Scientist: The target is the YlxR domain-containing protein from Actinomycetes, possibly just one domain of it: MAGPTRTCVGCRSRVPASDLLRFVAVGSEGDLRLQPDPSRRLPGRGAHLHPDPACFAQAERRRAFGRALRLTGVADTGLLAEHIRAVSVPRGTTDDGAVSAPSMSSKVGRPR

The starting antibody Fv, numbered sequentially along each chain, is: VH: QVQLVQSGAEVKKPGASVKVSCKVSGYTSTSKGVHWVRQAPGKGLEWMGGFSPFLEKTIYAQKFQGRVTMTEDTSTDTAYMELSSLRSEDTAVYYCATPRGPTAFGADFGPWGRGTLVTVSS VL: QSALTQPPSASGSPGQSVTISCTGTSSNIGRYDFVSWYQQHPGKAPKLMIYEVDERPSGVPDRFSGSKSGNTASLTVSGLQAEDEADYYCSSYDNRIYGNVFGTGTKVTVL

Predicted complex (target, then binder):
Amino acid sequence: MAGPTRTCVGCRSRVPASDLLRFVAVGSEGDLRLQPDPSRRLPGRGAHLHPDPACFAQAERRRAFGRALRLTGVADTGLLAEHIRAVSVPRGTTDDGAVSAPSMSSKVGRPR
Amino acid sequence: QVQLVQSGAEVKKPGASVKVSCKVSGYTSTSKGVHWVRQAPGKGLEWMGGFSPFLEKTIYAQKFQGRVTMTEDTSTDTAYMELSSLRSEDTAVYYCATPRGPTAFGADFGPWGRGTLVTVSS
Amino acid sequence: QSALTQPPSASGSPGQSVTISCTGTSSNIGRYDFVSWYQQHPGKAPKLMIYEVDERPSGVPDRFSGSKSGNTASLTVSGLQAEDEADYYCSSYDNRIYGNVFGTGTKVTVL
């Protein structure tokens, strides 16, 4: 039996659910957060996204997160962004973790 | 307004290295990272790489991987691009540019430097 | 990684319209709305004219407009003026390289 398909909320492609990161909203009014659910075990309404920085950025631009999860408020996307950052492997990059390492002179983890 | 001021033109021999600077004034755009784009005489624009705020890493175009290093000195708000093992094909104008938005993709570079001509000849 | 494909030239008379195509793939233009257009006059740095397919930065006249369909983006310059004679480049984000890609460029001539 073929596995289920889901739509990435960023690029809108329909792909096997196994290719996507599931996430849910957790917390209460005024303190909502998007929680990654890579094991697909968390209860509640879920949405799906390629674990891809550009799909995340497009979903943010389109305000797709709230719409997909039927939220009545704004949710913190920080945990979702951290998860995607951690699993992303930039092609063609030598490891110059110096951008994120404070011991490198004049380099910072993000631009000022 | 953000302004990007680049170092002056350079003449190099094959096999040498060049380091081009890009001083950023007006703090609001430096949080978006600096990207480098080159243009050989009579040719089109070619993205070389830049800082990805989302990944918190510098991403280099595969063509330049191993020959290019991009850094930033936050004490002077100056970005640098160093290209090594120069060849005549590296003769180009080198531009720095910053994205319009904080998470912008698609090369939506708002302010650009005026460019630095690097000529590689024997 | 191939550049985005543009026609090498396009022309129009003053007051007419010119449309420039920019063809990519499902890994760039066909996937994201991260499409930009740049105008470049000789000896000058590129200037951003359109971003996010159809948005104009402040100061860009509304006779410049953008669109996309499938893997192809388009820039239309209506009401051509002599100052519009320049090279035009498109750009996008490509998810295979985690990076940016430019089009091959189009020289626009105002007749």
């Amino acid at each position: 039996m073929a596995g289920p398909t889901r739509t990435c909320v960023g690029c809108r492609s329909r792909v096997p659910a196994s290719d996507l990161l599931r996430f849910v909203a957790v917390g209460s009014e005024g303190d909502l957060r998007l929680q990654p659910d890579p094991s697909r075990r968390l209860p509640g309404r879920g949405a799906h996204l390629h674990p891809d920085p550009a799909c995340f950025a497009q979903a943010e631009r389109r305000r797709a997160f709230g719409r997909a999860l039927r939220l009545t408020g704004v949710a913190d996307t920080g945990l979702l962004a951290e998860h995607i950052r951690a699993v992303s492997v930039p092609r063609g990059t030598t490891d110059d973790g110096a951008v994120s390492a404070p011991s490198m002179s004049s380099k910072v983890g993000r631009p000022r | 307004q953000v302004q990007l001021v680049q170092s002056g033109a350079e003449v190099k021999k094959p096999g040498a290295s060049v380091k081009v600077s890009c001083k950023v004034s007006g703090y609001t755009s430096t949080s978006k990272g600096v990207h480098w784009v080159r243009q050989a005489p009579g040719k089109g624009l070619e993205w070389m790489g830049g800082f990805s705020p989302f990944l918190e890493k510098t991403i280099y175009a595969q063509k330049f991987q191993g020959r290019v290093t991009m850094t930033e000195d936050t004490s002077t708000d100056t970005a640098y691009m160093e290209l090594s093992s120069l060849r005549s094909e590296d003769t180009a104008v080198y531009y720095c540019a910053t994205p319009r938005g904080p998470t912008a993709f698609g090369a939506d570079f708002g302010p650009w430097g005026r460019g630095t001509l690097v000529t590689v000849s024997s | 990684q191939s550049a985005l494909t543009q026609p090498p030239s396009a022309s129009g008379s003053p007051g007419q319209s010119v449309t420039i195509s920019c063809t990519g793939t499902s890994s760039n233009i066909g996937r994201y709305d991260f499409v930009s257009w740049y105008q470049q006059h000789p000896g000058k740095a590129p200037k951003l004219m359109i971003y996010e397919v159809d948005e104009r930065p402040s100061g860009v006249p509304d006779r410049f407009s953008g669109s996309k369909s499938g893997n192809t983006a388009s820039l239309t310059v209506s009401g051509l003026q002599a100052e519009d004679e320049a090279d035009y480049y498109c750009s996008s984000y490509d998810n295979r390289i985690y990076g940016n890609v430019f089009g091959t460029g189009t020289k626009v001539t105002v007749l």

All structures and binding outcomes here come from computation, and none is measured.

Would the variant with VH F54S and VL N95D hurt the binder's grip on the target?

Colleague: Yes, it is predicted to weaken binding. In CDR-H2, VH Phe54 nestles against target Pro53, Phe56, Ala81, Ile84 and Arg85, with a backbone hydrogen bond to Arg85. Serine only grazes the target, and the binder docks differently. In CDR-L3, VL Asn95 brushes target Asp52, while aspartate makes no lasting contact. Stripping the ring from a largely hydrophobic patch probably costs binding, but repulsion between the aspartates could contribute too.

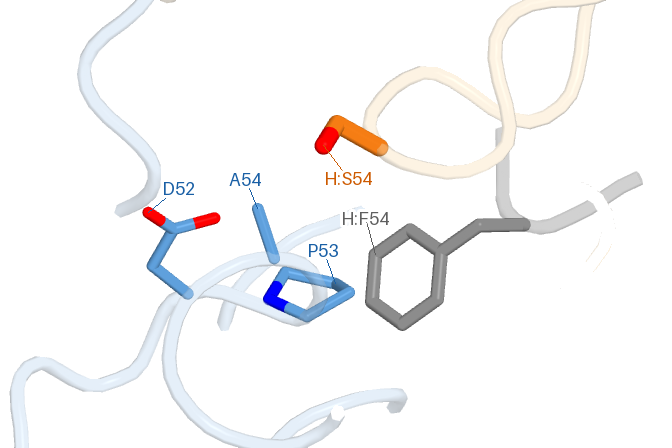
VH F54S near target Asp52, Pro53 and Ala54, with the old binder overlaid on the new pose, the old side chain gray, the new one orange and target residues blue. Only one of the repeated predictions is pictured each time, with dashes for its possible hydrogen bonds; a bond that most other predictions lack is treated as absent in the text.

Scientist: Is VH K57Y with VL D33S a gain or a loss?

Colleague: Seemingly a loss, by the prediction. VH Lys57 in CDR-H2 rests on target Pro90, whereas tyrosine meets target Met104 in a shifted pose. VL Asp33 in CDR-L1 forms salt bridges with target Arg61 and Arg62. Serine keeps the backbone hydrogen bond to target Gln58 and adds another bond to it, but has no charge to offer the arginines. That is a plausible cause, though the two replacements cannot be separated.

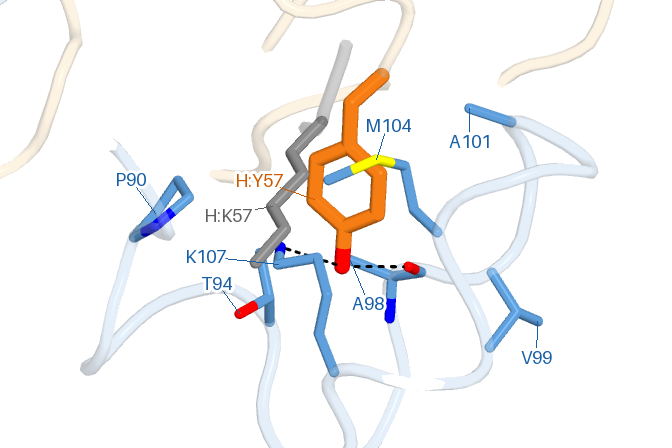
VH K57Y with surrounding target residues, including Pro90, Met104 and Lys107.

Scientist: Where does VH I59Y land relative to the baseline?

Colleague: On par in predicted binding, so the starting design remains the baseline. Isoleucine and tyrosine both lean on target Pro90 from CDR-H2. The pose moves, but the larger ring finds no additional partner.

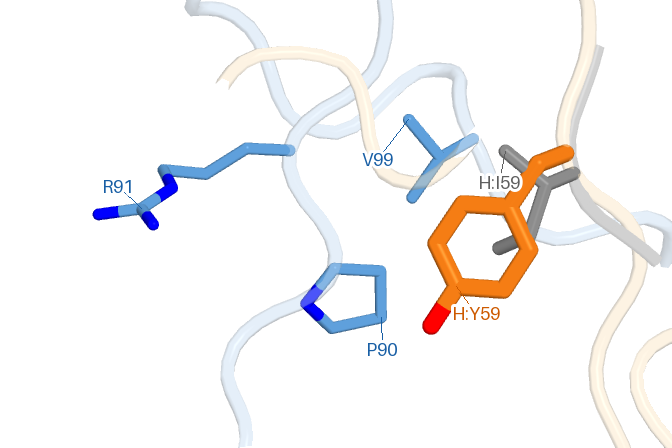
VH I59Y, overlaid on the new pose, beside target Pro90, Arg91 and Val99.

Scientist: Would VL Y32W together with VL E52D weaken the grip?

Colleague: No, binding is expected to hold steady. In CDR-L1, tryptophan retains VL Tyr32's packing on target Ala54, Cys55 and Gln58, and reaches Cys11, but gives up the hydrogen bond to target Asp52. In CDR-L2, the shorter aspartate preserves VL Glu52's salt bridge with target Arg61. The shifted pose also brings VH Thr74 against target Gly109 and Pro111. Gains and losses may cancel, and neither replacement is kept.

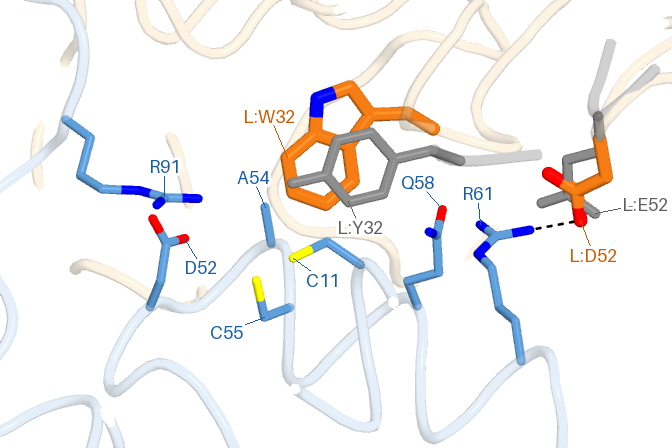
VL Y32W and VL E52D among target residues including Cys11, Asp52, Cys55, Gln58 and Arg61.

Scientist: Does VH L55F count as a gain or a loss?

Colleague: A predicted gain, and it becomes the baseline. VH Leu55 in CDR-H2 touches only target Pro53, while phenylalanine spans Pro53, Ser88 and Pro90. Aromatic faces pack well against proline rings, so bridging the two prolines may be what helps. The pose adjusts, and VH Tyr60 also meets target Thr94.

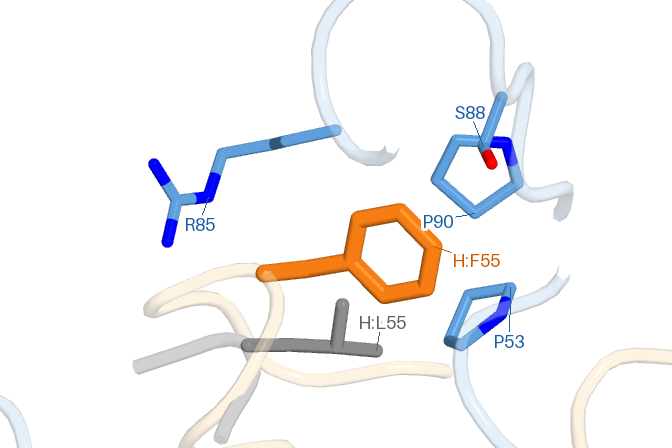
VH L55F with target Pro53, Arg85, Ser88 and Pro90.

Scientist: How does VH G101D compare with this baseline?

Colleague: It comes out level in the prediction and is left behind. Neither glycine nor aspartate at this CDR-H3 position holds a contact with the target. As the pose shifts, VH Thr103 leaves target Ala57 and VL Tyr98 leaves target Val89, apparently at little cost.

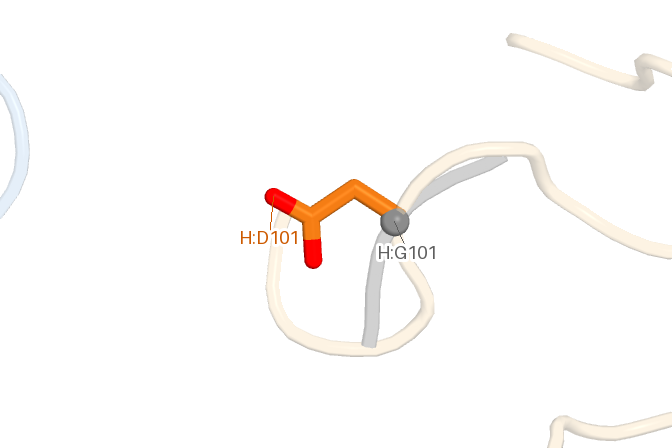
VH G101D, overlaid on the new pose, with no target residue close enough to draw.

Scientist: Would VH A104G hurt binding?

Colleague: No, it is predicted to improve it, and joins VH Phe55 in the baseline. The contacts don't explain why. Neither residue steadily touches the target, and the shifted pose even loses VH Tyr60's packing on target Thr94 and its backbone hydrogen bond with target Gly92. Glycine allows backbone shapes that alanine disfavors, which might help CDR-H3 settle, but that is conjecture.

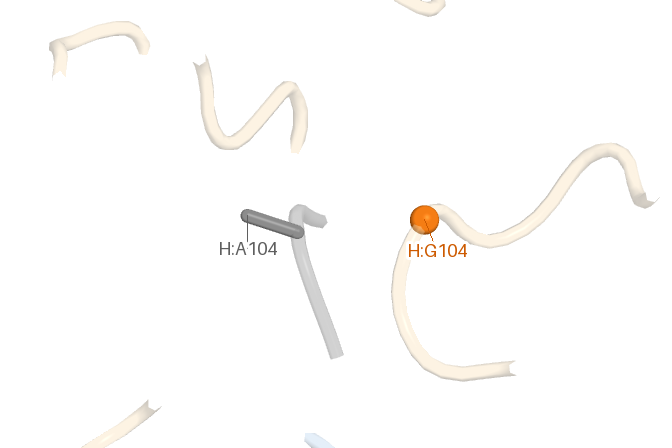
VH A104G, with no target residue within drawing range.

Scientist: Is VH T28S a gain or a loss?

Colleague: Seemingly neither; the model makes it a wash. The replacement removes a methyl group in CDR-H1, where neither side chain engages the target. The pose shifts somewhat, and threonine stays.

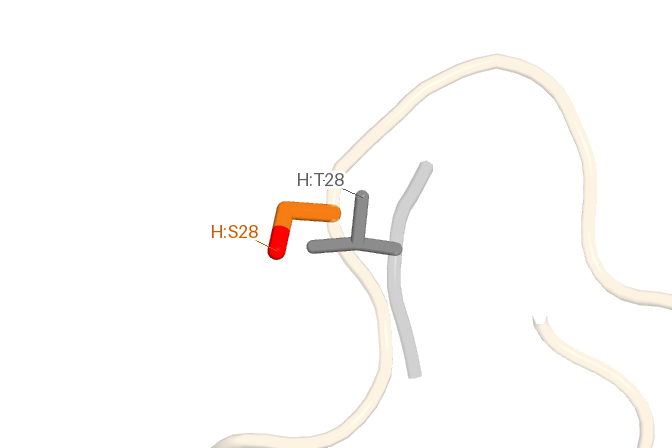
VH T28S, overlaid on the new pose, with no target residue near enough to show.

Scientist: Where does VL I97E land?

Colleague: Alongside the baseline in computed binding. VL Ile97 in CDR-L3 has no regular partner, while glutamate lies against target Arg91 and forms both a salt bridge and a backbone hydrogen bond. The charges suit each other, but an exposed ion pair may barely repay the cost of shedding water. The replacement is not carried forward.

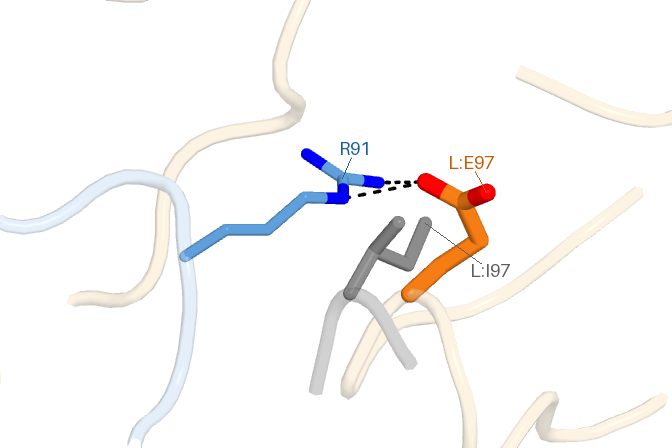
VL I97E beside target Arg91.

Scientist: Would combining VH S52N and VH G106E loosen the binder's hold?

Colleague: No, the modelled binding improves, and both enter the baseline. Neither VH position 52 in CDR-H2 nor VH position 106 in CDR-H3 makes a stable target contact, before or after, so direct contacts offer no explanation. The pose shifts, and these positions lie close in sequence to VH Phe54 and VH Phe105, so an effect on loop shape is conceivable. Neither replacement can take the credit alone.

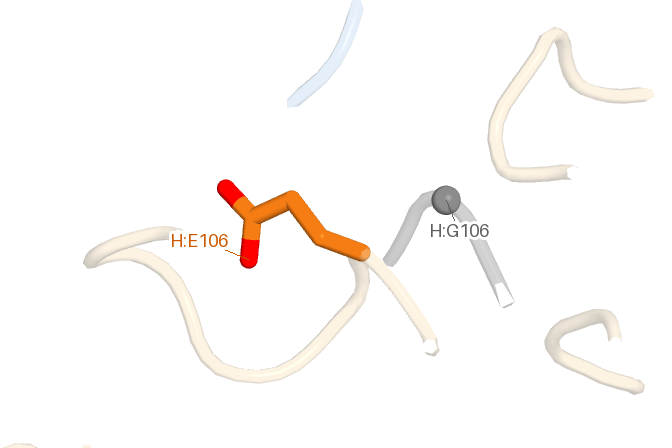
VH G106E, with no target residue close enough to appear.

Scientist: Does VH S31T bring a gain or a loss?

Colleague: Neither, according to the prediction. VH Ser31 in CDR-H1 has no consistent target contact, and threonine only skims target Arg112, the final residue of the chain. So glancing a touch probably adds little, and serine stays.

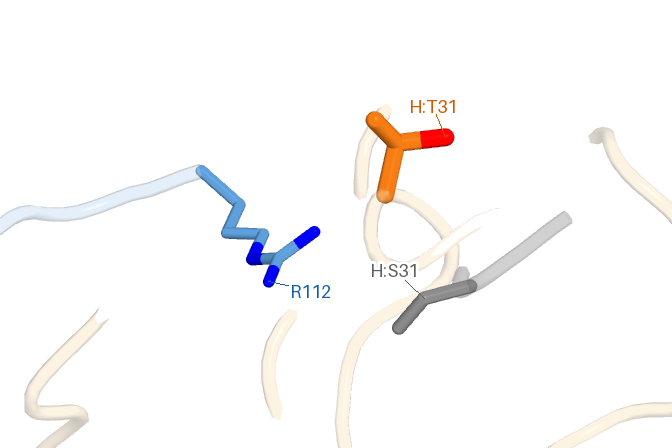
VH S31T, overlaid on the new pose, near target Arg112.

Scientist: Where does VL N95F stand against the baseline?

Colleague: On par in expected binding, so it is not adopted. Phenylalanine, like asparagine, merely brushes target Asp52, although the pose moves. A carboxylate offers little hydrophobic surface, which may be why the ring earns nothing here.

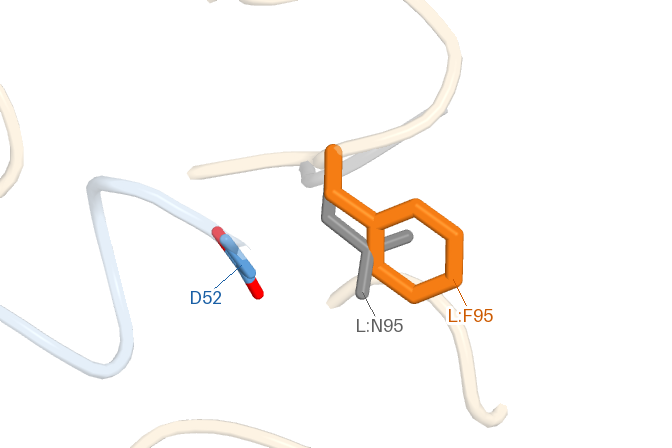
VL N95F next to target Asp52.

Scientist: Would VH T103S hurt the grip?

Colleague: No, predicted binding holds steady, and the baseline is unchanged. VH Thr103 in CDR-H3 sits against target Ala57, which the smaller serine scarcely reaches in a shifted pose. This contact seems dispensable, consistent with its harmless loss in the VH G101D variant.

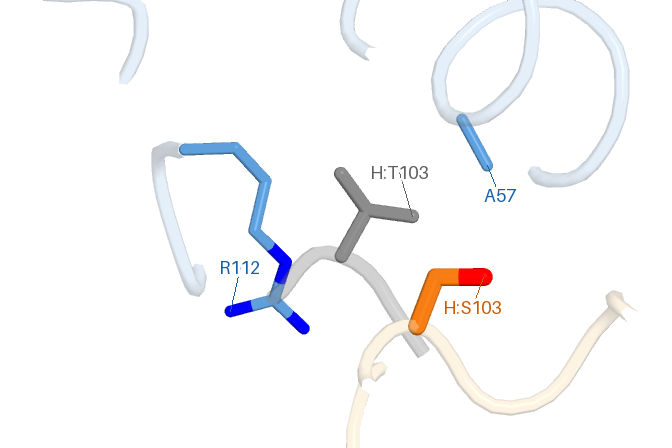
VH T103S with target Ala57 and Arg112.

Scientist: Is VH F55L a gain or a loss?

Colleague: A predicted loss, so phenylalanine stays. Leucine still reaches target Pro53 and Pro90, but trades Ser88 for Arg85. The pose shifts, bringing VH Pro102 onto target Arg61, while VL Tyr32 loses its packing on target Asp52 and Cys55, and VL Asp33 loses its backbone hydrogen bond to target Gln58. Phenylalanine thus outperforms leucine in both backgrounds. Since leucine touches both prolines here, the ring's advantage probably lies in how it fills the space and seats the binder, beyond simply reaching them.

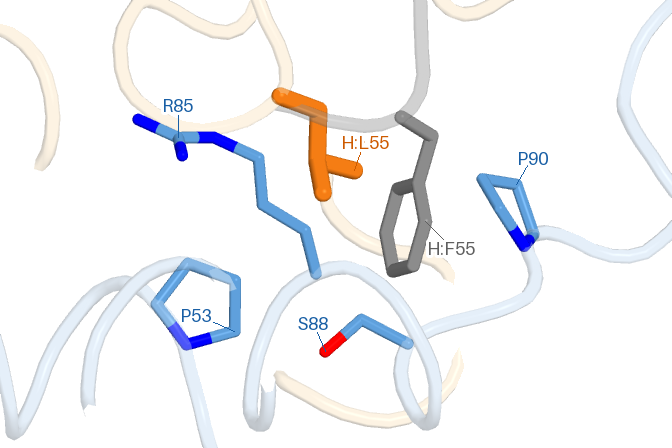
VH F55L among target Pro53, Arg85, Ser88 and Pro90.

Scientist: Which design is best overall?

Colleague: The one carrying VH S52N, L55F, A104G and G106E, with VL unchanged. It is predicted to bind far better than the start, with a confidently modelled interface: VH: QVQLVQSGAEVKKPGASVKVSCKVSGYTSTSKGVHWVRQAPGKGLEWMGGFNPFFEKTIYAQKFQGRVTMTEDTSTDTAYMELSSLRSEDTAVYYCATPRGPTGFEADFGPWGRGTLVTVSS VL: QSALTQPPSASGSPGQSVTISCTGTSSNIGRYDFVSWYQQHPGKAPKLMIYEVDERPSGVPDRFSGSKSGNTASLTVSGLQAEDEADYYCSSYDNRIYGNVFGTGTKVTVL

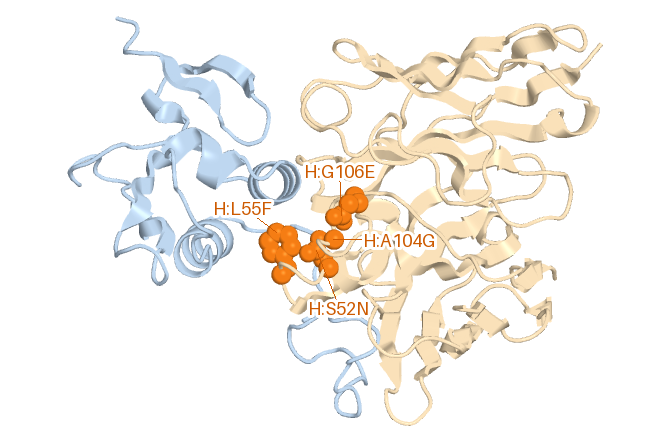
The whole final complex, with the target pale blue, the binder pale orange and side chains that differ from the start as orange spheres.

Scientist: What does this target want from a binder?

Colleague: The predictions favor aromatic side chains around target Pro53. VH Phe54 covers the patch including target Phe56 and Ile84, VH Phe55 extends to target Ser88 and Pro90, and VH Phe105 covers target Pro53, Ala54 and Ala57. VL Tyr32, Phe34 and Tyr93 gather around target Ala54, while VL Tyr98 lies along target Ser88 to Pro90. Of these, only VH Phe55 is tested on its own.

Complementary charges border that packing: VL Asp33 pairs with target Arg62, VL Glu52 with target Arg61, and VL Arg31 with target Asp52. Away from direct contact, the predictions favor glycine at VH 104, and VH Asn52 with VH Glu106 as a pair.

Avoid leucine at VH 55, and be wary of serine at VH 54 or VL 33, each part of a double replacement predicted to weaken binding. Extra bulk at VH 59 or VL 95, or a new salt bridge from VL 97, brings no predicted benefit.